# A minibinder and its target, side chain by side chain

Our starting design was a 90-residue minibinder that laid its first and third helices against an ABC-three component system protein from Bacillota, possibly a single domain of it.

The binder: SSQADEEKLIMREKAELTILAIKKAGASPSVVKKAIKEAQKITKKRLKEVDEILEAAGGDEDDEEVRKERFQVFKDHEADLRELKKEALQ

The target: NQVIDNYLTIQKIIINLDKQGRIDYEDIQYQMRSMYKKLKAAKHDNLTIFNTISEKLHKATLQDIYFCQMIVSYFIQKCEVLE

Computed backbone of the complex, before any changes:
Amino acid sequence: NQVIDNYLTIQKIIINLDKQGRIDYEDIQYQMRSMYKKLKAAKHDNLTIFNTISEKLHKATLQDIYFCQMIVSYFIQKCEVLE
Amino acid sequence: SSQADEEKLIMREKAELTILAIKKAGASPSVVKKAIKEAQKITKKRLKEVDEILEAAGGDEDDEEVRKERFQVFKDHEADLRELKKEALQ
Repeated sequence: NQVIDNYLTIQKIIINLDKQGRIDYEDIQYQMRSMYKKLKAAKHDNLTIFNTISEKLHKATLQDIYFCQMIVSYFIQKCEVLE
Repeated sequence: SSQADEEKLIMREKAELTILAIKKAGASPSVVKKAIKEAQKITKKRLKEVDEILEAAGGDEDDEEVRKERFQVFKDHEADLRELKKEALQ
């Protein structure tokens, strides 16, 4: 299933960052998925979703705001293609 | 692996997602084949630019300005892919 495969790819990226001690993988993964579903159900546009998830990821453990934005951009594109 | 390596992986995966979107929109096999070749060309170009930034920085990939420069290449790559999709589906 493409949705499951896409989430697994994002998980690989986050797992590699977690090996470096840069993020709380379990919290970030849960929060990203939960946040996307809530914001989409509330009909927020993708820019709002991008900003919300990027801010949360940056505040959690990942200090590089540019890399946070890359991860979130990939995540949103993946979700868009699979809708 | 380095963070730059993960950034490159993301860029490659975004190109694959762009091709998938073109396929799902109903593009013909010949349009898809052309789009794949163009996406590969675009991605190779932008990955080379990332490597050039890293080489110029002498391996200091964590420098704020170096990260910002790579992020600009990432955004340019996204723009290239958006234009590719638009052209493939017109």

Binder helix 1 ran from target Asp64 and Phe67, past Tyr74 and Gln77, to Val81. Helix 3 lay alongside, covering target Tyr66, Met70 and Ser73. Every structure and binding change here was computed, not measured. Each variant was built on, and compared with, the best design so far, which we'll call the reference.

## 1. Leu17Arg

Predicted affinity for the Leu17Arg variant went down sharply. In helix 1, the leucine had rested against target Tyr74, Gln77, Lys78 and Val81. Arginine lost the tyrosine and brought its positive charge close to the lysine, so repulsion probably compounded the poorer packing.

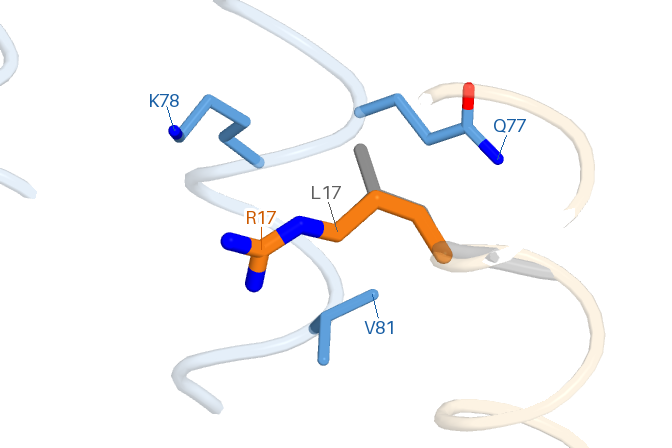
Leu17Arg beside target Gln77, Lys78 and Val81, with the old side chain gray, the new one orange and target residues blue. These views use one predicted model apiece and draw its polar contacts as dashes; only those that persist from model to model count as bonds in the text.

## 2. Leu20Val

Following Leu20Val, modelled affinity was maintained. This helix 1 leucine only grazed target Val81. Valine made fuller contact, but without a clear benefit, so the reference stood.

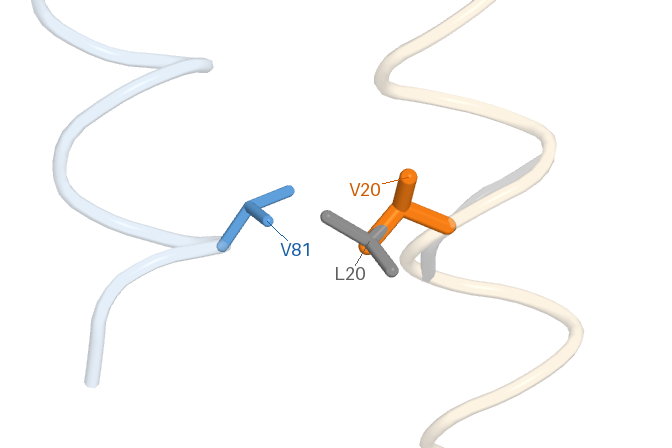
Leu20Val beside target Val81.

## 3. Phe74His

Phe74His made predicted binding much weaker. The helix 3 phenylalanine had covered target Met70 and Ser73. A smaller, more polar ring may suit the methionine poorly, but this variant could not be placed reliably, leaving its contacts unknown.

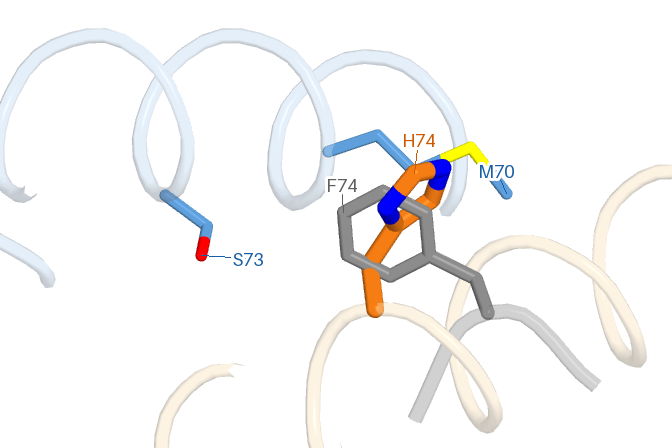
Phe74His laid onto the reference pose, near target Met70 and Ser73.

## 4. Glu7Leu

With Glu7Leu, the complex was expected to be less stable. In helix 1, Glu7 had sat near the like charge of target Asp64 while touching Phe67 and Met70. Leucine kept only Met70, and binder Lys14 lost its hydrogen bond to target Ser73. Those losses apparently outweighed any relief from repulsion.

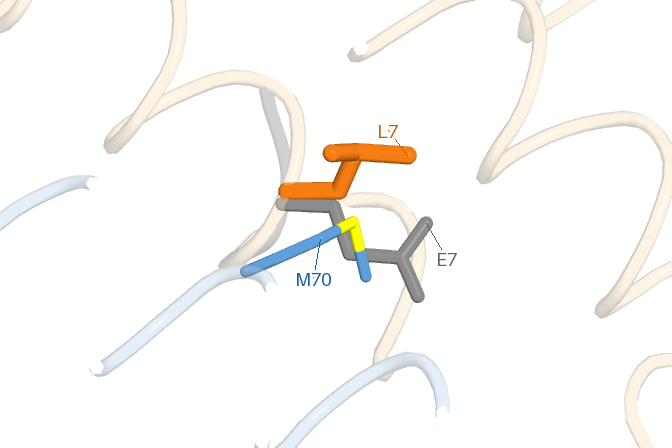
Glu7Leu beside target Met70.

## 5. Leu20Ser

Predicted affinity for the Leu20Ser variant stayed about the same. Small, polar serine just brushed target Val81, as leucine had, suggesting that the leucine contributed little.

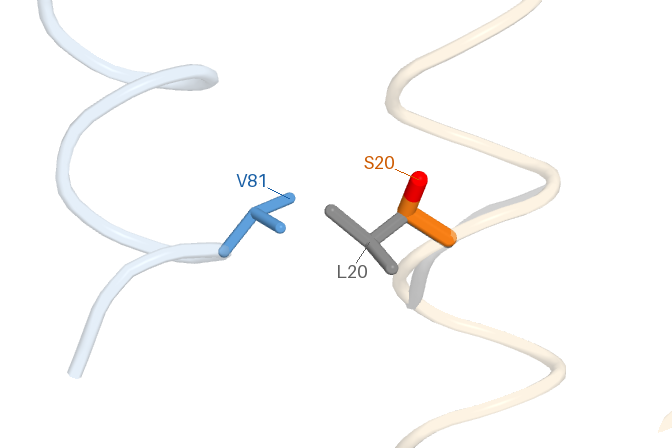
Leu20Ser beside target Val81.

## 6. Glu6Met, Glu16Asp and Leu20Met

Following Glu6Met, Glu16Asp and Leu20Met, all in helix 1, computed affinity increased, and this became the reference. Where Glu6 had touched only target Phe67, methionine also reached Ile13 and Asn16. Binder Met20 settled against target Val81, and binder Leu9 picked up target Thr9. Binder position 16 had no steady contact before or after. Broader packing by the flexible methionines is a plausible explanation, though we cannot credit any single change.

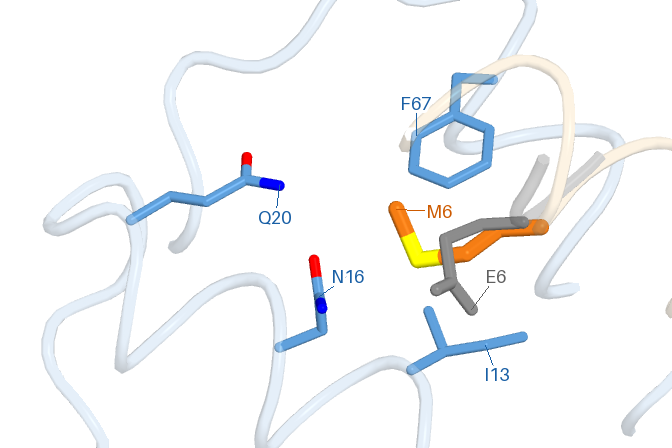
Glu6Met with target Ile13, Asn16, Gln20 and Phe67.

## 7. Gln3Glu, Lys14Arg and Arg67Phe

Together, Gln3Glu, Lys14Arg and Arg67Phe made modelled binding far weaker. Binder Gln3 had hydrogen-bonded to target Asp64, with which binder Arg67, in helix 3, formed a salt bridge. Binder Lys14 had bonded to target Ser73 and Gln77. Adding an acid and removing a base near the aspartate may have hurt, but there was no trustworthy pose to inspect.

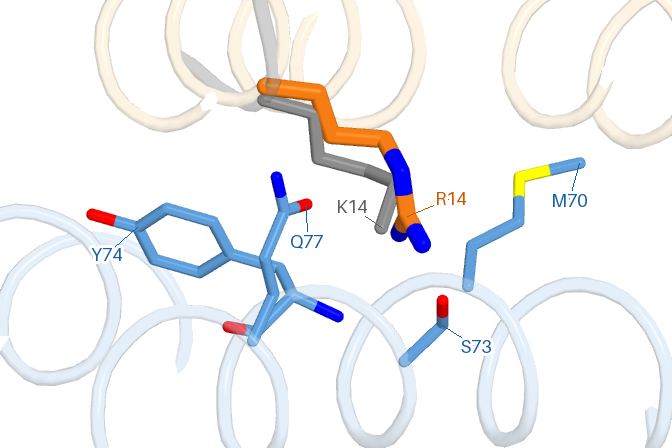
Lys14Arg laid onto the reference pose, near target Met70, Ser73, Tyr74 and Gln77.

## 8. Glu13Asp, Arg70Leu and Glu78Asp

Once the binder acquired Glu13Asp, Arg70Leu and Glu78Asp, the predicted complex was much less stable. In helix 1, Asp13 gained a hydrogen bond to target Tyr74 but left Thr9. In helix 3, the shorter Asp78 lost the bond to target Ser73, while position 70 still only skimmed target Met70. Binder Met6 and Ile10 also let go of target Asn16 and Met70, respectively. The new bond seemingly could not offset these losses.

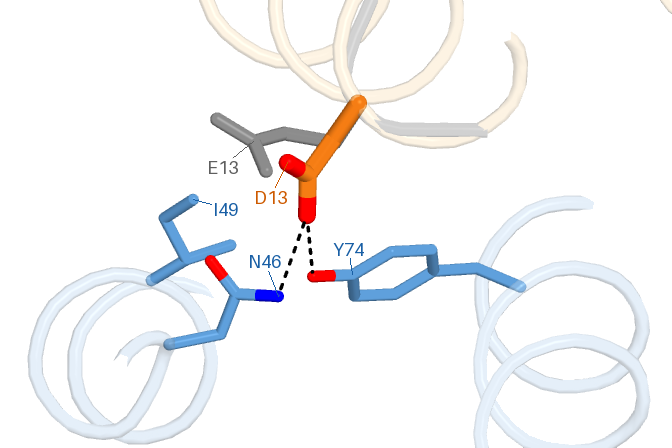
Glu13Asp with target Asn46, Ile49 and Tyr74.

## 9. Ile10Arg, Lys68Arg and Glu78Gln

Predicted affinity for the variant carrying Ile10Arg, Lys68Arg and Glu78Gln fell steeply. Binder Ile10, in helix 1, had nestled among target Ile13, Met70, Ile71 and Tyr74. In helix 3, Lys68 had touched target Tyr66, and Glu78 had bonded to target Ser73. We might suspect the charge placed in that hydrophobic cluster, but the changes came together and the new pose was uncertain.

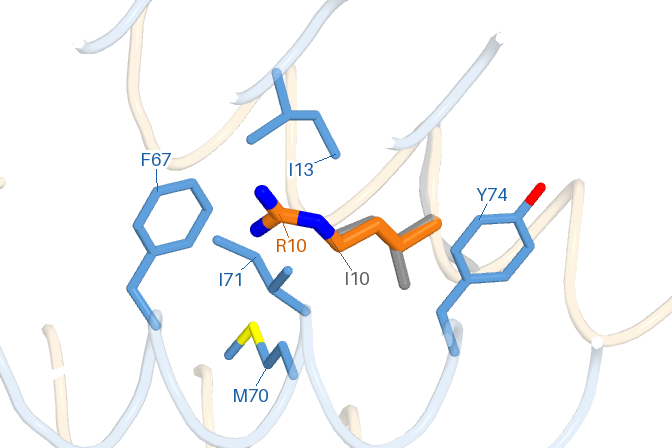
Ile10Arg laid onto the reference pose, among target Ile13, Phe67, Met70, Ile71 and Tyr74.

## 10. Met6Arg

Following Met6Arg, modelled affinity increased, and the variant took over as the reference. Arginine touched the same target residues as methionine, Ile13, Asn16 and Phe67, while binder Leu9 and Glu13 lost target Thr9. Its long side chain preserved the reach, but these contacts don't explain the gain.

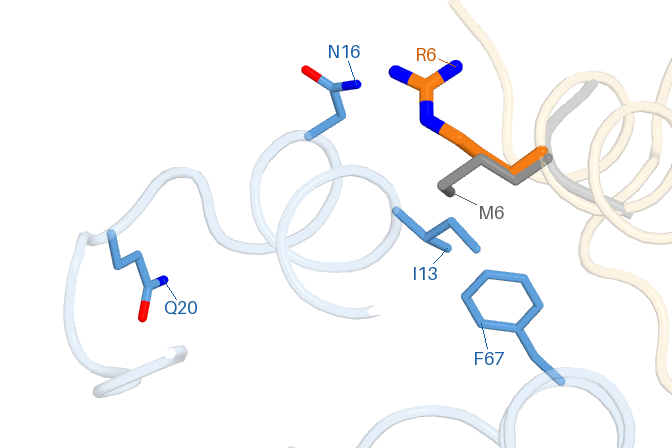
Met6Arg with target Ile13, Asn16, Gln20 and Phe67.

## 11. Lys14Leu, Ala25Lys and Phe71Tyr

Lys14Leu, Ala25Lys and Phe71Tyr made little difference to predicted binding, and were not kept. Binder Leu14 still touched target Tyr74 but gave up the hydrogen bonds to Ser73 and Gln77, and binder Thr18 lost its bond to that glutamine too. Meanwhile, in helix 3, Tyr71 retained its packing and bonded to target Gln69, and Glu78 bonded to target Gln77. Binder position 25 stayed out of steady contact. Gains and losses may have cancelled.

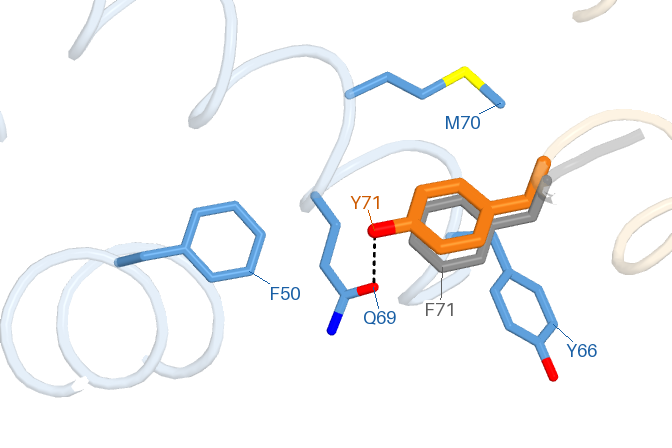
Phe71Tyr with target Phe50, Tyr66, Gln69 and Met70.

## 12. Arg6Leu

With Arg6Leu, the computed complex was less stable. Leucine held on to target Phe67 but missed Ile13 and Asn16. Methionine and arginine had reached both, so reach seemed to matter more here than hydrophobicity alone.

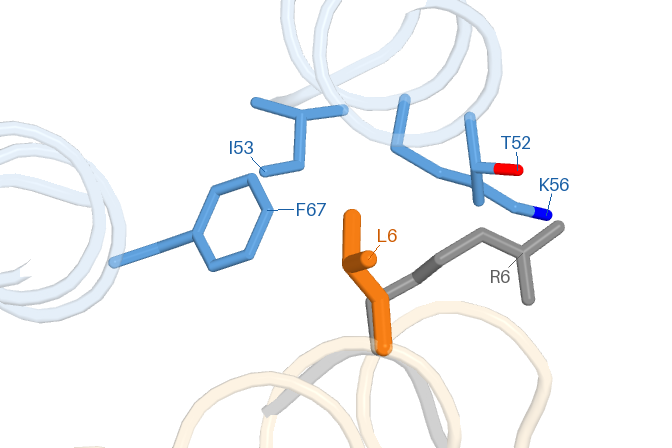
Arg6Leu with target Thr52, Ile53, Lys56 and Phe67.

## 13. Gln3Ile, Lys68Gln and Phe74Tyr

Predicted affinity for the Gln3Ile, Lys68Gln and Phe74Tyr variant went far down. Isoleucine's side chain could not replace the hydrogen bond from binder Gln3 to target Asp64. The other changes shortened the side chain on target Tyr66 and added a hydroxyl to the ring on target Met70 and Ser73. With no dependable pose, the cause remained open.

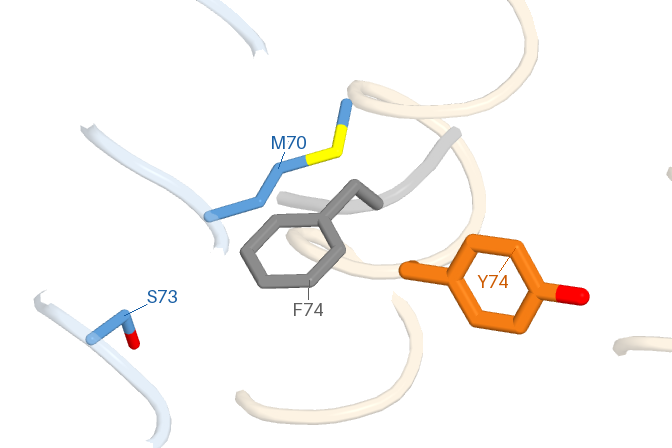
Phe74Tyr laid onto the reference pose, near target Met70 and Ser73.

## 14. Met20Asn, Arg67Lys and Glu78Tyr

Following Met20Asn, Arg67Lys and Glu78Tyr, computed affinity decreased greatly. Binder Met20 had leaned on target Tyr7 and Val81, whereas asparagine merely grazed the valine. Binder Tyr78 lost the hydrogen bond to target Ser73 and hardly met Gln77. Binder Lys67 stayed on target Asp64 and Tyr66 and formed a salt bridge with the aspartate, apparently too little compensation.

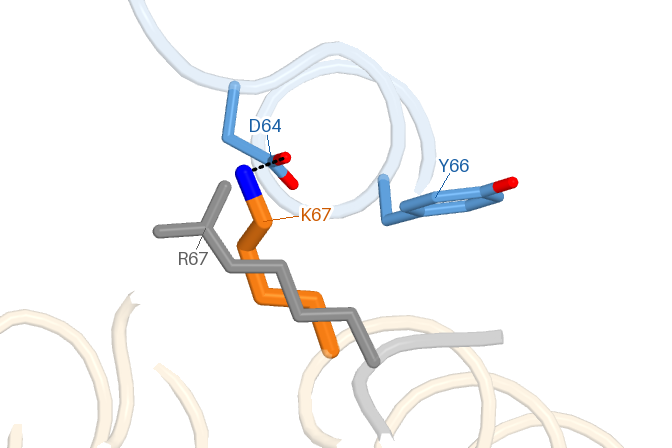
Arg67Lys beside target Asp64 and Tyr66.

## 15. Lys68Met

Lys68Met left modelled binding essentially unchanged, and the reference remained. Both side chains lay against target Tyr66, and binder Leu9 gained contact with target Ile13. The lysine's hydrocarbon stem probably mattered more than its charge.

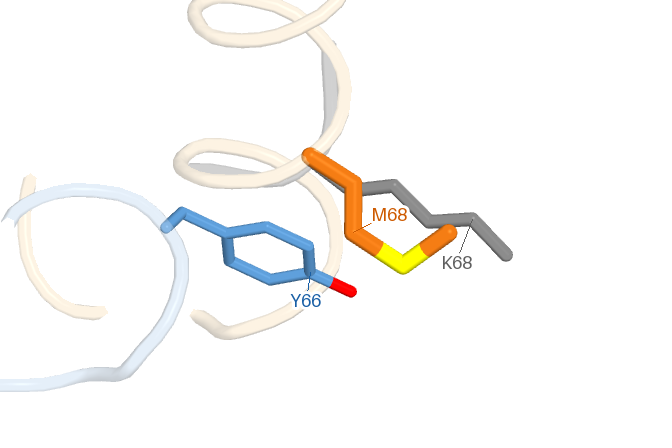
Lys68Met beside target Tyr66.

## 16. Glu7Leu, Lys24Arg and Phe71Leu

Given Glu7Leu, Lys24Arg and Phe71Leu, the complex was expected to be far less stable. Binder Leu7 lost target Phe67, and binder Leu71 lost target Gln69. In helix 1, Arg24 kept a hydrogen bond to the target backbone at Val81, but not at Glu83. Binder Gln3 also released target Asp64 and Phe67, and binder Ile10 left target Met70. Glu7Leu had hurt alone, and its companions likely deepened the loss.

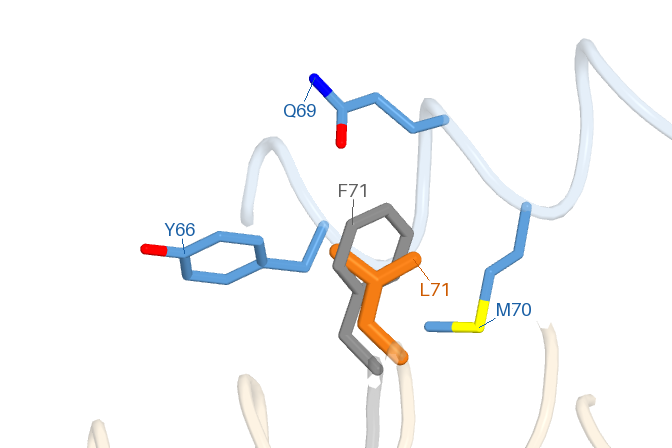
Phe71Leu with target Tyr66, Gln69 and Met70.

## 17. Glu7Trp

Predicted affinity for the Glu7Trp variant went down. Tryptophan kept target Phe67 and Met70 and added Tyr66. But consider its neighbors: binder Gln3 lost target Asp64 and Phe67, and binder Phe71 lost target Met70. The bulky ring may have made its contacts at their expense.

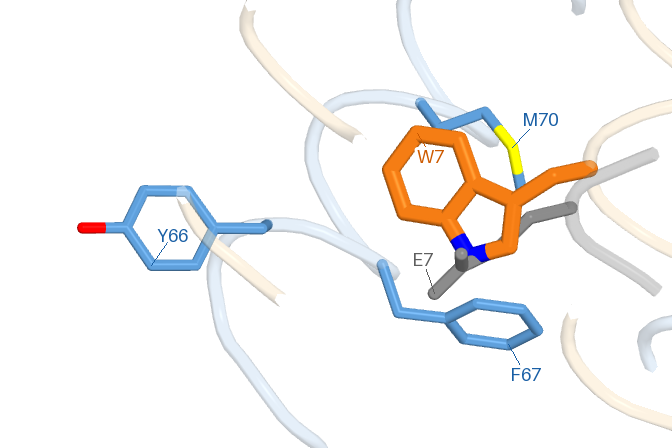
Glu7Trp with target Tyr66, Phe67 and Met70.

## 18. Arg6Val, Glu7Arg and Arg67Ala

Following Arg6Val, Glu7Arg and Arg67Ala, modelled affinity dropped heavily. Valine fell short of target Ile13 and Asn16, the new arginine lost target Phe67, and alanine lost target Asp64. The binder also shifted, losing hydrogen bonds from its Lys24 to the target's Glu83 backbone and from its Glu64 to target Tyr66. The damage thus appeared to spread across the interface.

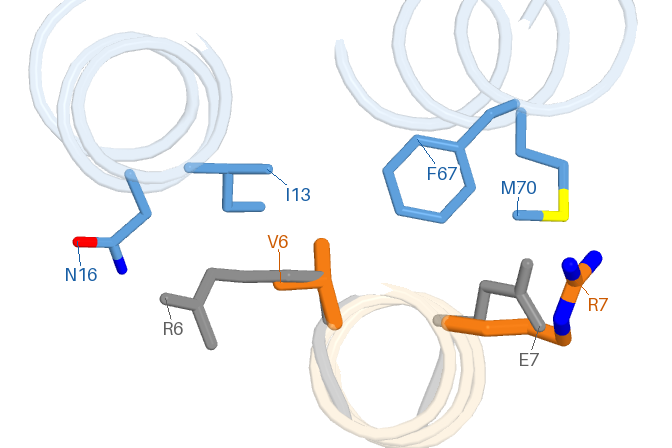
Arg6Val and Glu7Arg with target Ile13, Asn16, Phe67 and Met70.

## 19. Ile10Leu

Ile10Leu made no appreciable difference to predicted binding, and was not carried forward. Leucine occupied the same cluster of target Ile13, Met70, Ile71 and Tyr74, while binder Leu9 gained target Ile13. The site seemed to accept either branching pattern in a hydrophobic side chain of this size.

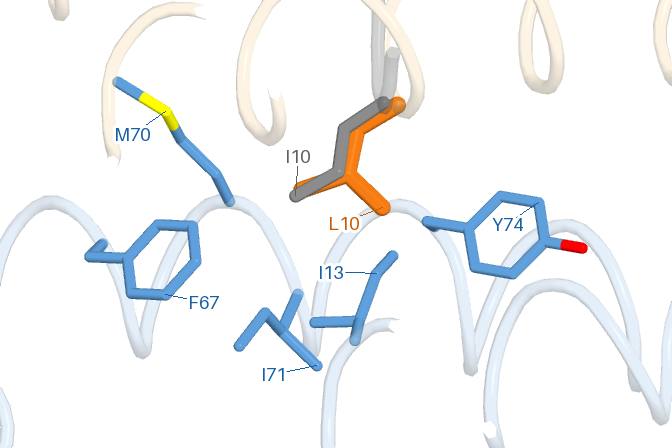
Ile10Leu among target Ile13, Phe67, Met70, Ile71 and Tyr74.

## What this target wants

The best design came from variant 10: SSQADREKLIMREKADLTIMAIKKAGASPSVVKKAIKEAQKITKKRLKEVDEILEAAGGDEDDEEVRKERFQVFKDHEADLRELKKEALQ

Relative to the start, it carried Glu6Arg, Glu16Asp and Leu20Met. Its predicted binding was far stronger, and its interface was modelled with confidence.

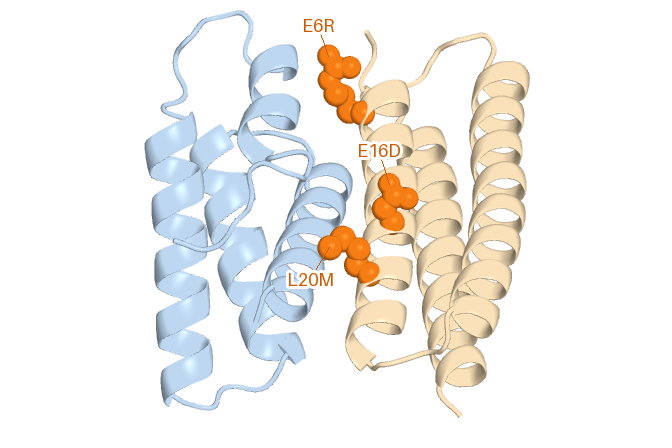
The final complex, with the target pale blue, the binder pale orange and side chains that differ from the start as orange spheres.

So what did the predictions favor? On binder helix 1, they favored a long side chain at position 6, best of all arginine, spanning target Ile13, Asn16 and Phe67. They favored isoleucine or leucine at binder position 10, and leucine at 17, both against target Tyr74. Binder Glu7 outperformed its replacements, while position 20 was tolerant, and its methionine was never tested alone. On helix 3, the favored designs kept aromatic rings over target Met70: phenylalanine at binder position 74, and phenylalanine or possibly tyrosine at 71. Lysine or methionine served at 68.

Around that core, the best design kept polar binder residues: Gln3 and Arg67 at target Asp64, Lys14 and Glu78 at target Ser73, and Lys24 at the target backbone. These were altered only in combinations, so their individual worth remained uncertain. The predictions argued against charged or more polar side chains in the hydrophobic core, against short ones at binder position 6, and against gaining one contact at the cost of its neighbors.